A protease groove poses an awkward chemical problem: it is shallow and lined with polar groups, so a binder must repay the cost of stripping water from them while finding enough nonpolar surface to bury. The target here was the peptidase C3 domain of the human rhinovirus 1A genome polyprotein, and the binder a 73-residue minibinder. All structures and outcomes were computed, and none was measured.

Target sequence: GPEEEFGRSILKNNTCVITTGNGKFTGLGIHDRILIIPTHADPGREVQVNGVHTKVLDSYDLYNRDGVKLEITVIQLDRNEKFRDIRKYIPETEDDYPECNLALSANQDEPTIIKVGDVVSYGNILLSGNQTARMLKYNYPTKSGYCGGVLYKIGQILGIHVGGNGRDGFSAMLLRSYF

Starting binder: MDADELKRELREKVFKKINELAKRIAGKPGARYSARVEKYEIQLEVDEDGDIEAEIYENGKLIEKLIVIFYKH

A model of the two together, with the target as the first chain:
Amino acid sequence: GPEEEFGRSILKNNTCVITTGNGKFTGLGIHDRILIIPTHADPGREVQVNGVHTKVLDSYDLYNRDGVKLEITVIQLDRNEKFRDIRKYIPETEDDYPECNLALSANQDEPTIIKVGDVVSYGNILLSGNQTARMLKYNYPTKSGYCGGVLYKIGQILGIHVGGNGRDGFSAMLLRSYF
Amino acid sequence: MDADELKRELREKVFKKINELAKRIAGKPGARYSARVEKYEIQLEVDEDGDIEAEIYENGKLIEKLIVIFYKH
């Protein structure tokens, strides 16, 4: 249906497999050569984009207005096909959702979409020893290989997967004001 | 080193300890651990749903409560 078609379009046009010193992550390209990855991916001066060595021209971590880490890192790539501009799908405000989809490119046999339920805003989180801003929590036993996965609903790109506790997964929220 | 910088360093040490202990009890509902890092007392609990909650006390008073999650899970 339309929701799966939206996700497949994002997977095809706006995701890639990013390899860093810390492993393989789904990367979300939002426009031009600008890519979003979890901060813990910790890109160096060079990454692989779908297996191709690519220079990182610029890299910066996002913080909210209170100075709290978002676990989102924005990188500018030297060479890559330009991404379709999807910033219009990033919401302006946070919300809760009865069900969302998680789109995964990295660490899968093929691009994969899974449904995740009971998606709620959740705060006061310590992520592998680092205090973070509020995230979207979902009741699904996610795995390490899901990091960078794109949390979405039709017409909305809500977050990127960054961690969990074996029972629930957590996405860093994407909000329009960050960009 | 000023007071704000020292407080940040102690806070980071506490968070690092919480993360280490939380890894040991992850997946064990009802498990509890306590530890002390300098003047701070740390209480960790895995609830019935598997969520890991950390409480930080200073001089017997609760100063912070956190949900603990991991990059690798």

## Design 1: helix and tail

The mutations were F to H at position 15, F to L at 70, K to Y at 72 and H to Q at 73. On the target, the old residues had touched, respectively, L126 and Q131; the G164 backbone; S144; and a pocket including T142 and H161. Predicted binding rose, and this became the best design so far.

Binder Q73 hydrogen-bonded to target T142 and H161 and added backbone bonds to G145, Y146, C147 and V162. Binder Y72 lay against target H40, L127 and S128 and bonded to N130. Position 15 kept its partners, while 70 lost its backbone bond. A better-seated tail probably helped, although no mutation was isolated.

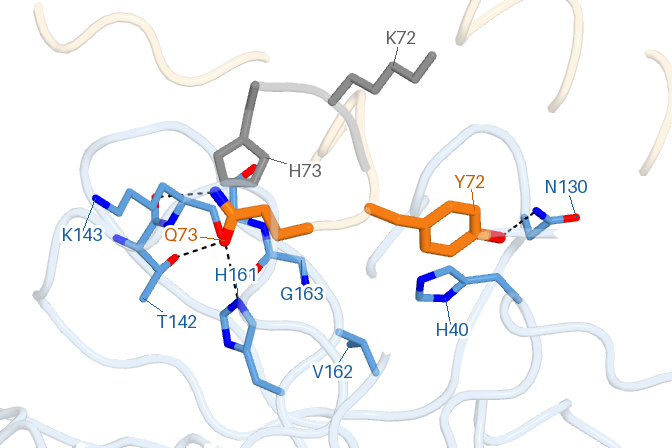
H to Q at 73 and K to Y at 72 near target H40, N130, T142 and H161, with old side chains gray (overlaid on the new pose), new ones orange and target residues blue. The close-ups each come from a single predicted structure, whose polar contacts are dashed; the text follows the consensus of the predictions, so the two can differ.

## Design 2: position 67

The mutation was I to L at position 67, where isoleucine had touched target Y122 and I125. With leucine, the modelled binder held the target more firmly, and the mutation was carried forward.

Backbone pairing with target N124 and L126 persisted, but the side chain now met Y122 and F170. Moving the branch outward plausibly suited this aromatic patch.

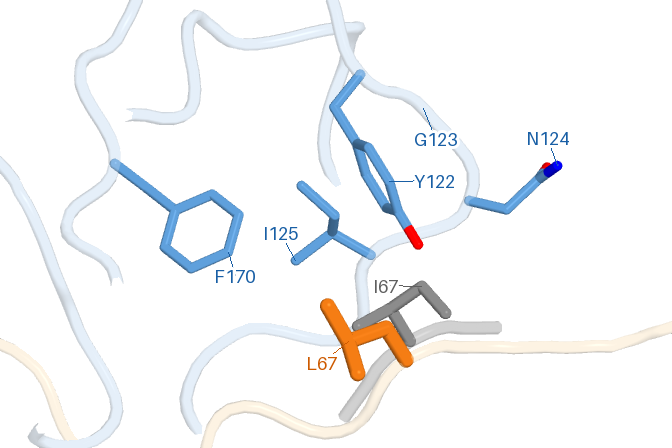
I to L at 67, with target Y122, I125 and F170.

## Design 3: position 33

Y to V at position 33 replaced a strand residue with no lasting target contact. The predicted call was no real difference, and tyrosine stayed. Valine also lay outside the interface, which probably explained the indifference.

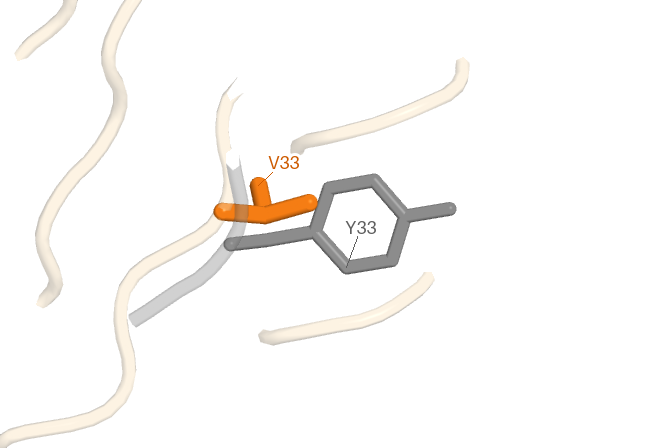
Y to V at 33, with no target residue nearby.

## Design 4: the binder's body

The mutations were L to D at position 10, V to A at 14, K to Q at 39 and E to F at 53, all at sites without steady target contact. Once they were made, the binder was expected to bind slightly better, and it became the best design so far.

Only F53 reached the target, grazing Y122. An unfavorable approach between binder D51 and target D168 also disappeared. Either might have contributed to the small gain.

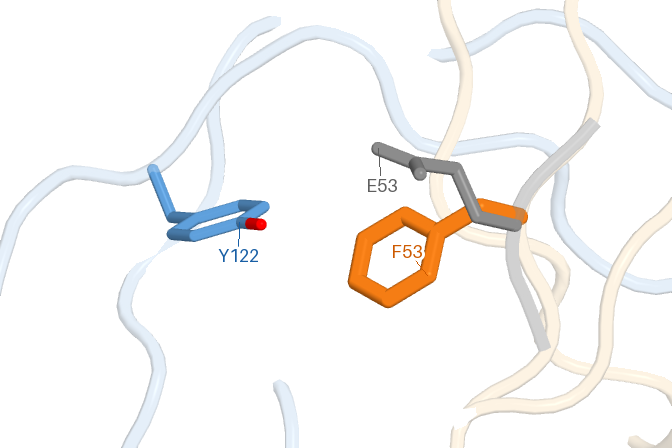
E to F at 53, beside target Y122.

## Design 5: acidic residues

This design combined D to S at position 2, E to A at 9, E to K at 12 and E to Q at 64. Only the last site had brushed the target, at Q131. Bearing these mutations, the binder had much the same predicted binding strength, and they were set aside. Binder Q64 hydrogen-bonded to target Q131, perhaps merely replacing a bond to water.

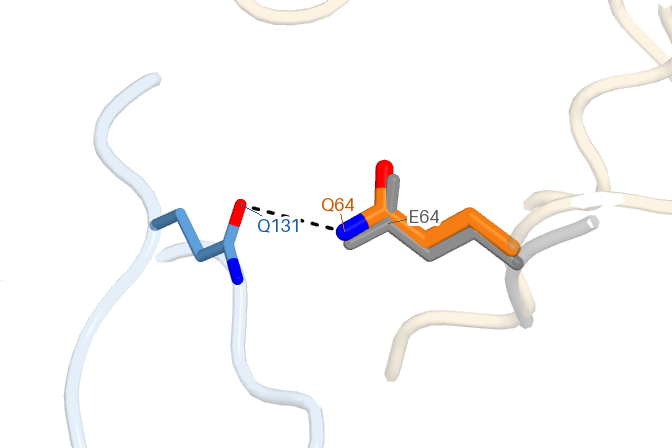
E to Q at 64, beside target Q131.

## Design 6: around the groove

The mutations were K to H at position 16, D to Q at 49, G to S at 50 and Y to T at 72. Lysine had engaged target G129 and N130, positions 49 and 50 target R167, and tyrosine target H40, L127, S128 and N130. Computed affinity roughly held, and nothing was adopted.

The bonds to target R167 survived, presumably because they used the binder's backbone. Histidine still bonded to target G129, and threonine still touched target H40 and L127, suggesting that 72 did not need a ring.

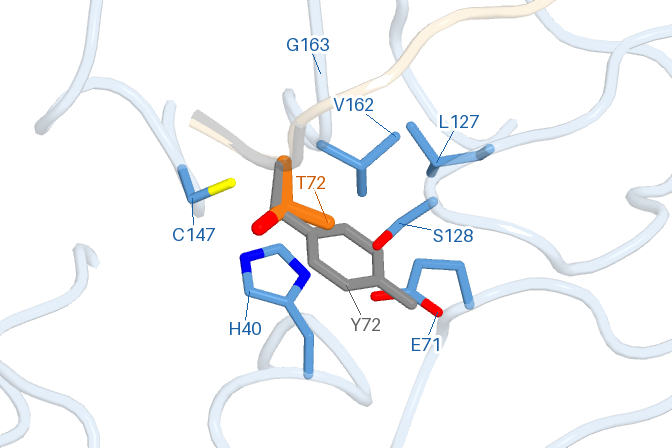
Y to T at 72, near target H40, L127 and S128.

## Design 7: strand and loops

The mutations were D to Y at position 49, L to H at 66, I to Y at 69 and Y to M at 71. On the target, the old residues had met, respectively, R167; N124 and L126; L127, G164, N165 and F170; and, faintly, L127, G163 and G164. Predicted binding dropped steeply, and the design was discarded.

Binder Y69 kept its backbone pairing but lost target L127. Binder L67 lost target F170, and bonds from binder D51 to target N165 and binder Q73 to target G164 vanished. Tyrosine may have been too bulky at 69, disturbing its neighbors, but the other mutations could have shared the blame.

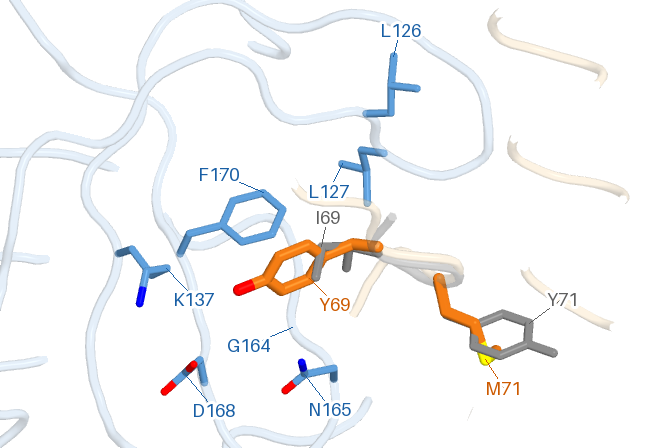
I to Y at 69 and Y to M at 71, with target L127, G164, N165 and F170.

## Design 8: helix, strand and terminus

This design made D to A at position 4, K to H at 65, L to F at 67 and Q to I at 73. Aspartate had no steady partner, lysine had grazed target N124, leucine had met the aromatic patch, and glutamine had occupied the pocket. The modelled binder held the target about as firmly, and the mutations were not kept.

Phenylalanine preserved leucine's contacts. Isoleucine lost much of glutamine's network, though its backbone bonded to target T142, H161 and G164. New contacts elsewhere, including binder I69 against target I125, may have compensated.

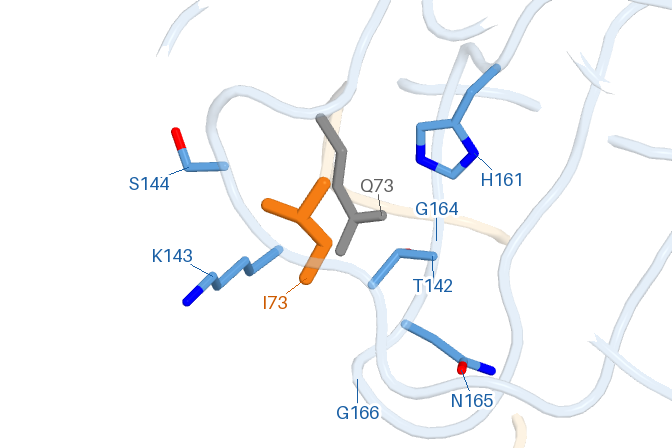
Q to I at 73, among target T142, K143, H161 and G164.

## Design 9: strand and tail

The mutations were L to M at position 67, L to Q at 70, Y to Q at 72 and Q to Y at 73. On the target, the old residues had touched the aromatic patch, S128 (lightly), the H40 surface and the pocket, respectively. The computed verdict was little difference, so the best design so far stood.

Binder Q72 took over the bonds to target T142 and H161, while binder Y73 rested on target N22 and H40. Methionine kept the patch, and binder Q70 bonded to target S128 and G164. The tail had apparently rearranged to keep a glutamine in the pocket.

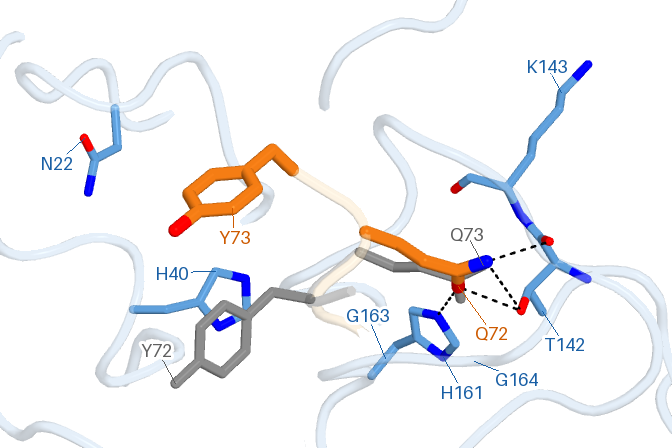
Q to Y at 73 and Y to Q at 72, with the old binder overlaid on the new pose, near target N22, H40, T142 and H161.

## Design 10: side-chain size

The mutations were E to D at position 38, F to W at 53, L to F at 66 and Q to N at 73. Glutamate had no steady partner, phenylalanine had skimmed target Y122, leucine had touched target N124 and L126, and glutamine had filled the pocket. The binder was expected to bind about equally well and was not retained.

Asparagine still bonded to target T142 and H161, so a shorter amide seemed adequate. Binder F66 added target I125 and Q131 without evident benefit.

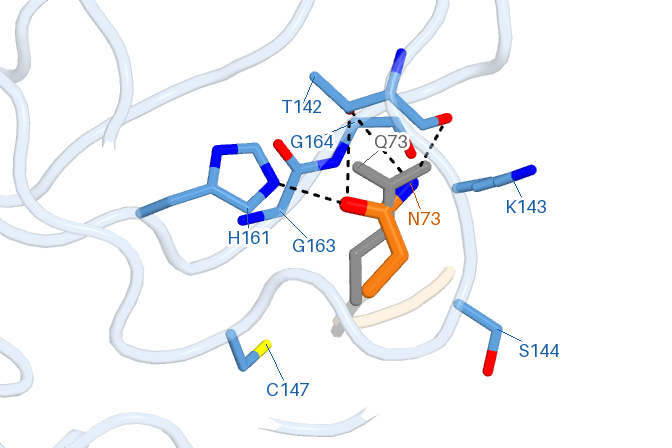
Q to N at 73, with target T142, C147 and H161.

## Design 11: position 9

E to A at position 9 altered a helix residue outside the interface. Bearing alanine, the binder bound with essentially unchanged predicted strength, and glutamate stayed. Alanine likewise found no target partner.

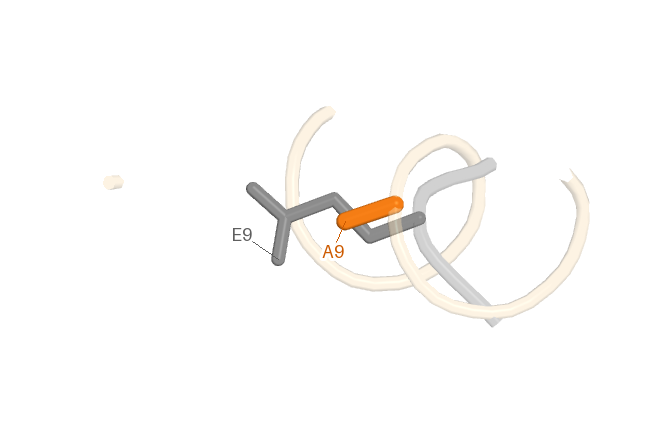
E to A at 9, with no target residue nearby.

## Design 12: position 42

I to V at position 42 shortened a strand residue that lacked steady target contact. Computed affinity held about level, and isoleucine remained. Valine made no lasting contact either, and the fold apparently tolerated it.

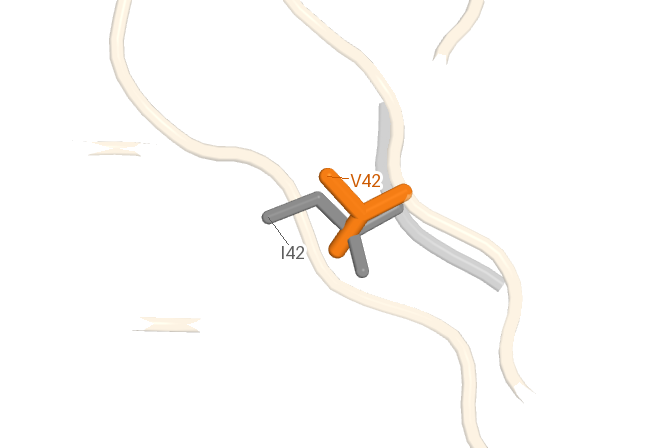
I to V at 42, with no target residue in range.

## Design 13: a ring at 67

L to Y at position 67 replaced the leucine lying against target Y122 and F170. Predicted binding stayed about level, and leucine was kept.

Tyrosine retained both partners and hydrogen-bonded to target N165, while binder D51 lost its own bond to that residue. The exchange may have cancelled out.

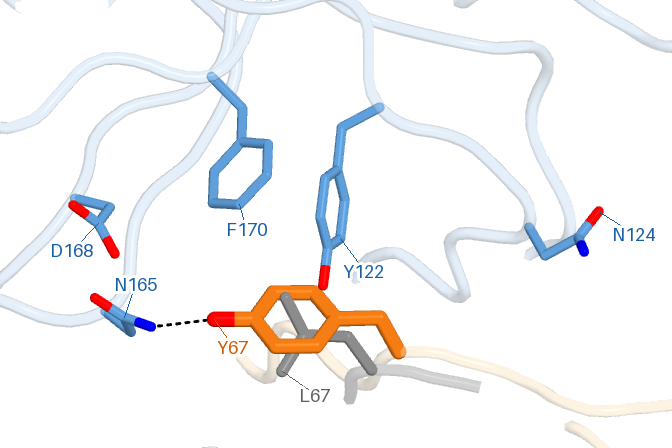
L to Y at 67, with target Y122, N165 and F170.

## Design 14: position 16

K to N at position 16 replaced a lysine bonded to target G129 and N130. The modelled binder held the target about as firmly, and lysine remained. Asparagine only grazed target G129, suggesting that the lost bonds had been worth little.

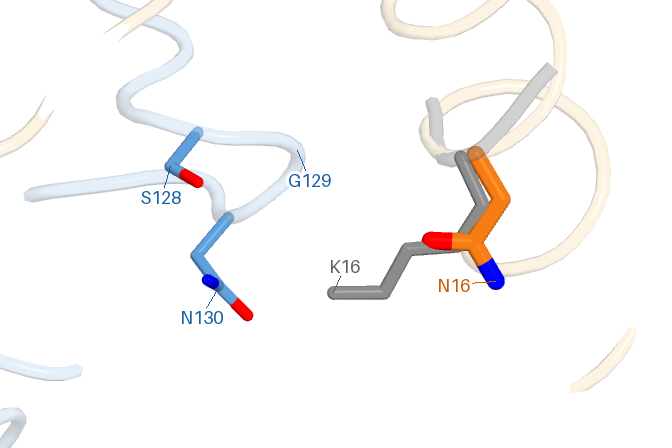
K to N at 16, near target S128, G129 and N130.

## Design 15: body, patch and pocket

The mutations were E to L at position 9, Y to T at 33, L to F at 67 and Q to H at 73. The first two sites lay outside the interface, leucine had touched the aromatic patch, and glutamine had occupied the pocket. As a result of these mutations, predicted affinity decreased, and none was kept.

Phenylalanine retained the patch and histidine most of the pocket bonds, so the contacts did not explain the loss. Binder D51 approached target D168, but it had also done so in designs that held level.

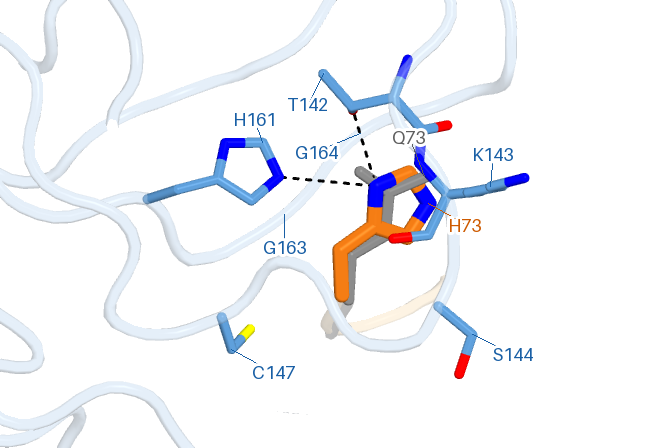
Q to H at 73, among target T142, K143, C147 and H161.

## What the predictions favored

The best design overall was design 4, which included the mutations of designs 1 and 2. Its interface was confidently modelled, and its predicted binding was far better than that of the starting binder.

Final binder: MDADELKREDREKAHKKINELAKRIAGKPGARYSARVEQYEIQLEVDEDGDIFAEIYENGKLIEKLLVILYYQ

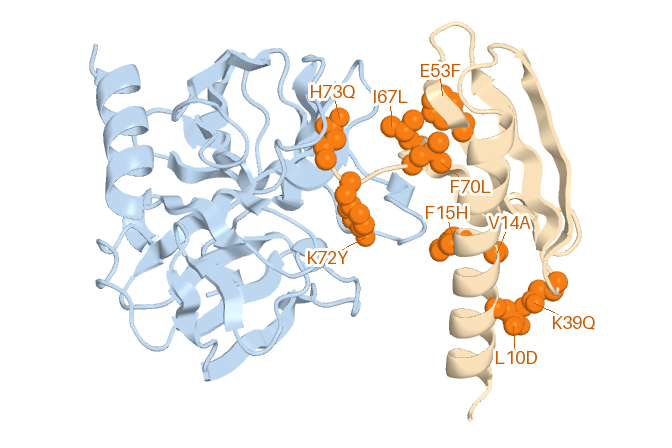
The final complex, with the target pale blue, the binder pale orange and side chains that differ from the start as orange spheres.

The predictions favored a binder strand paired through positions 67 and 69 with the backbone of target N124, L126 and S128. At 67, leucine surpassed isoleucine and tyrosine matched leucine, both reaching target Y122 and F170. Isoleucine suited 69, with a nonpolar residue at 66, while binder H15, I18 and N19 covered the target's L126 to Q131 stretch.

In the tail, the favored arrangement placed a side chain against target H40 and an amide in the pocket at T142 and H161, as binder Y72 and Q73 did, although isoleucine at 73 was tolerated in one combination. Extra peripheral hydrogen bonds brought little. The combinations to avoid were those that included tyrosine at 69 with histidine at 66 and, less severely, histidine at 73, though none of these mutations was tested alone.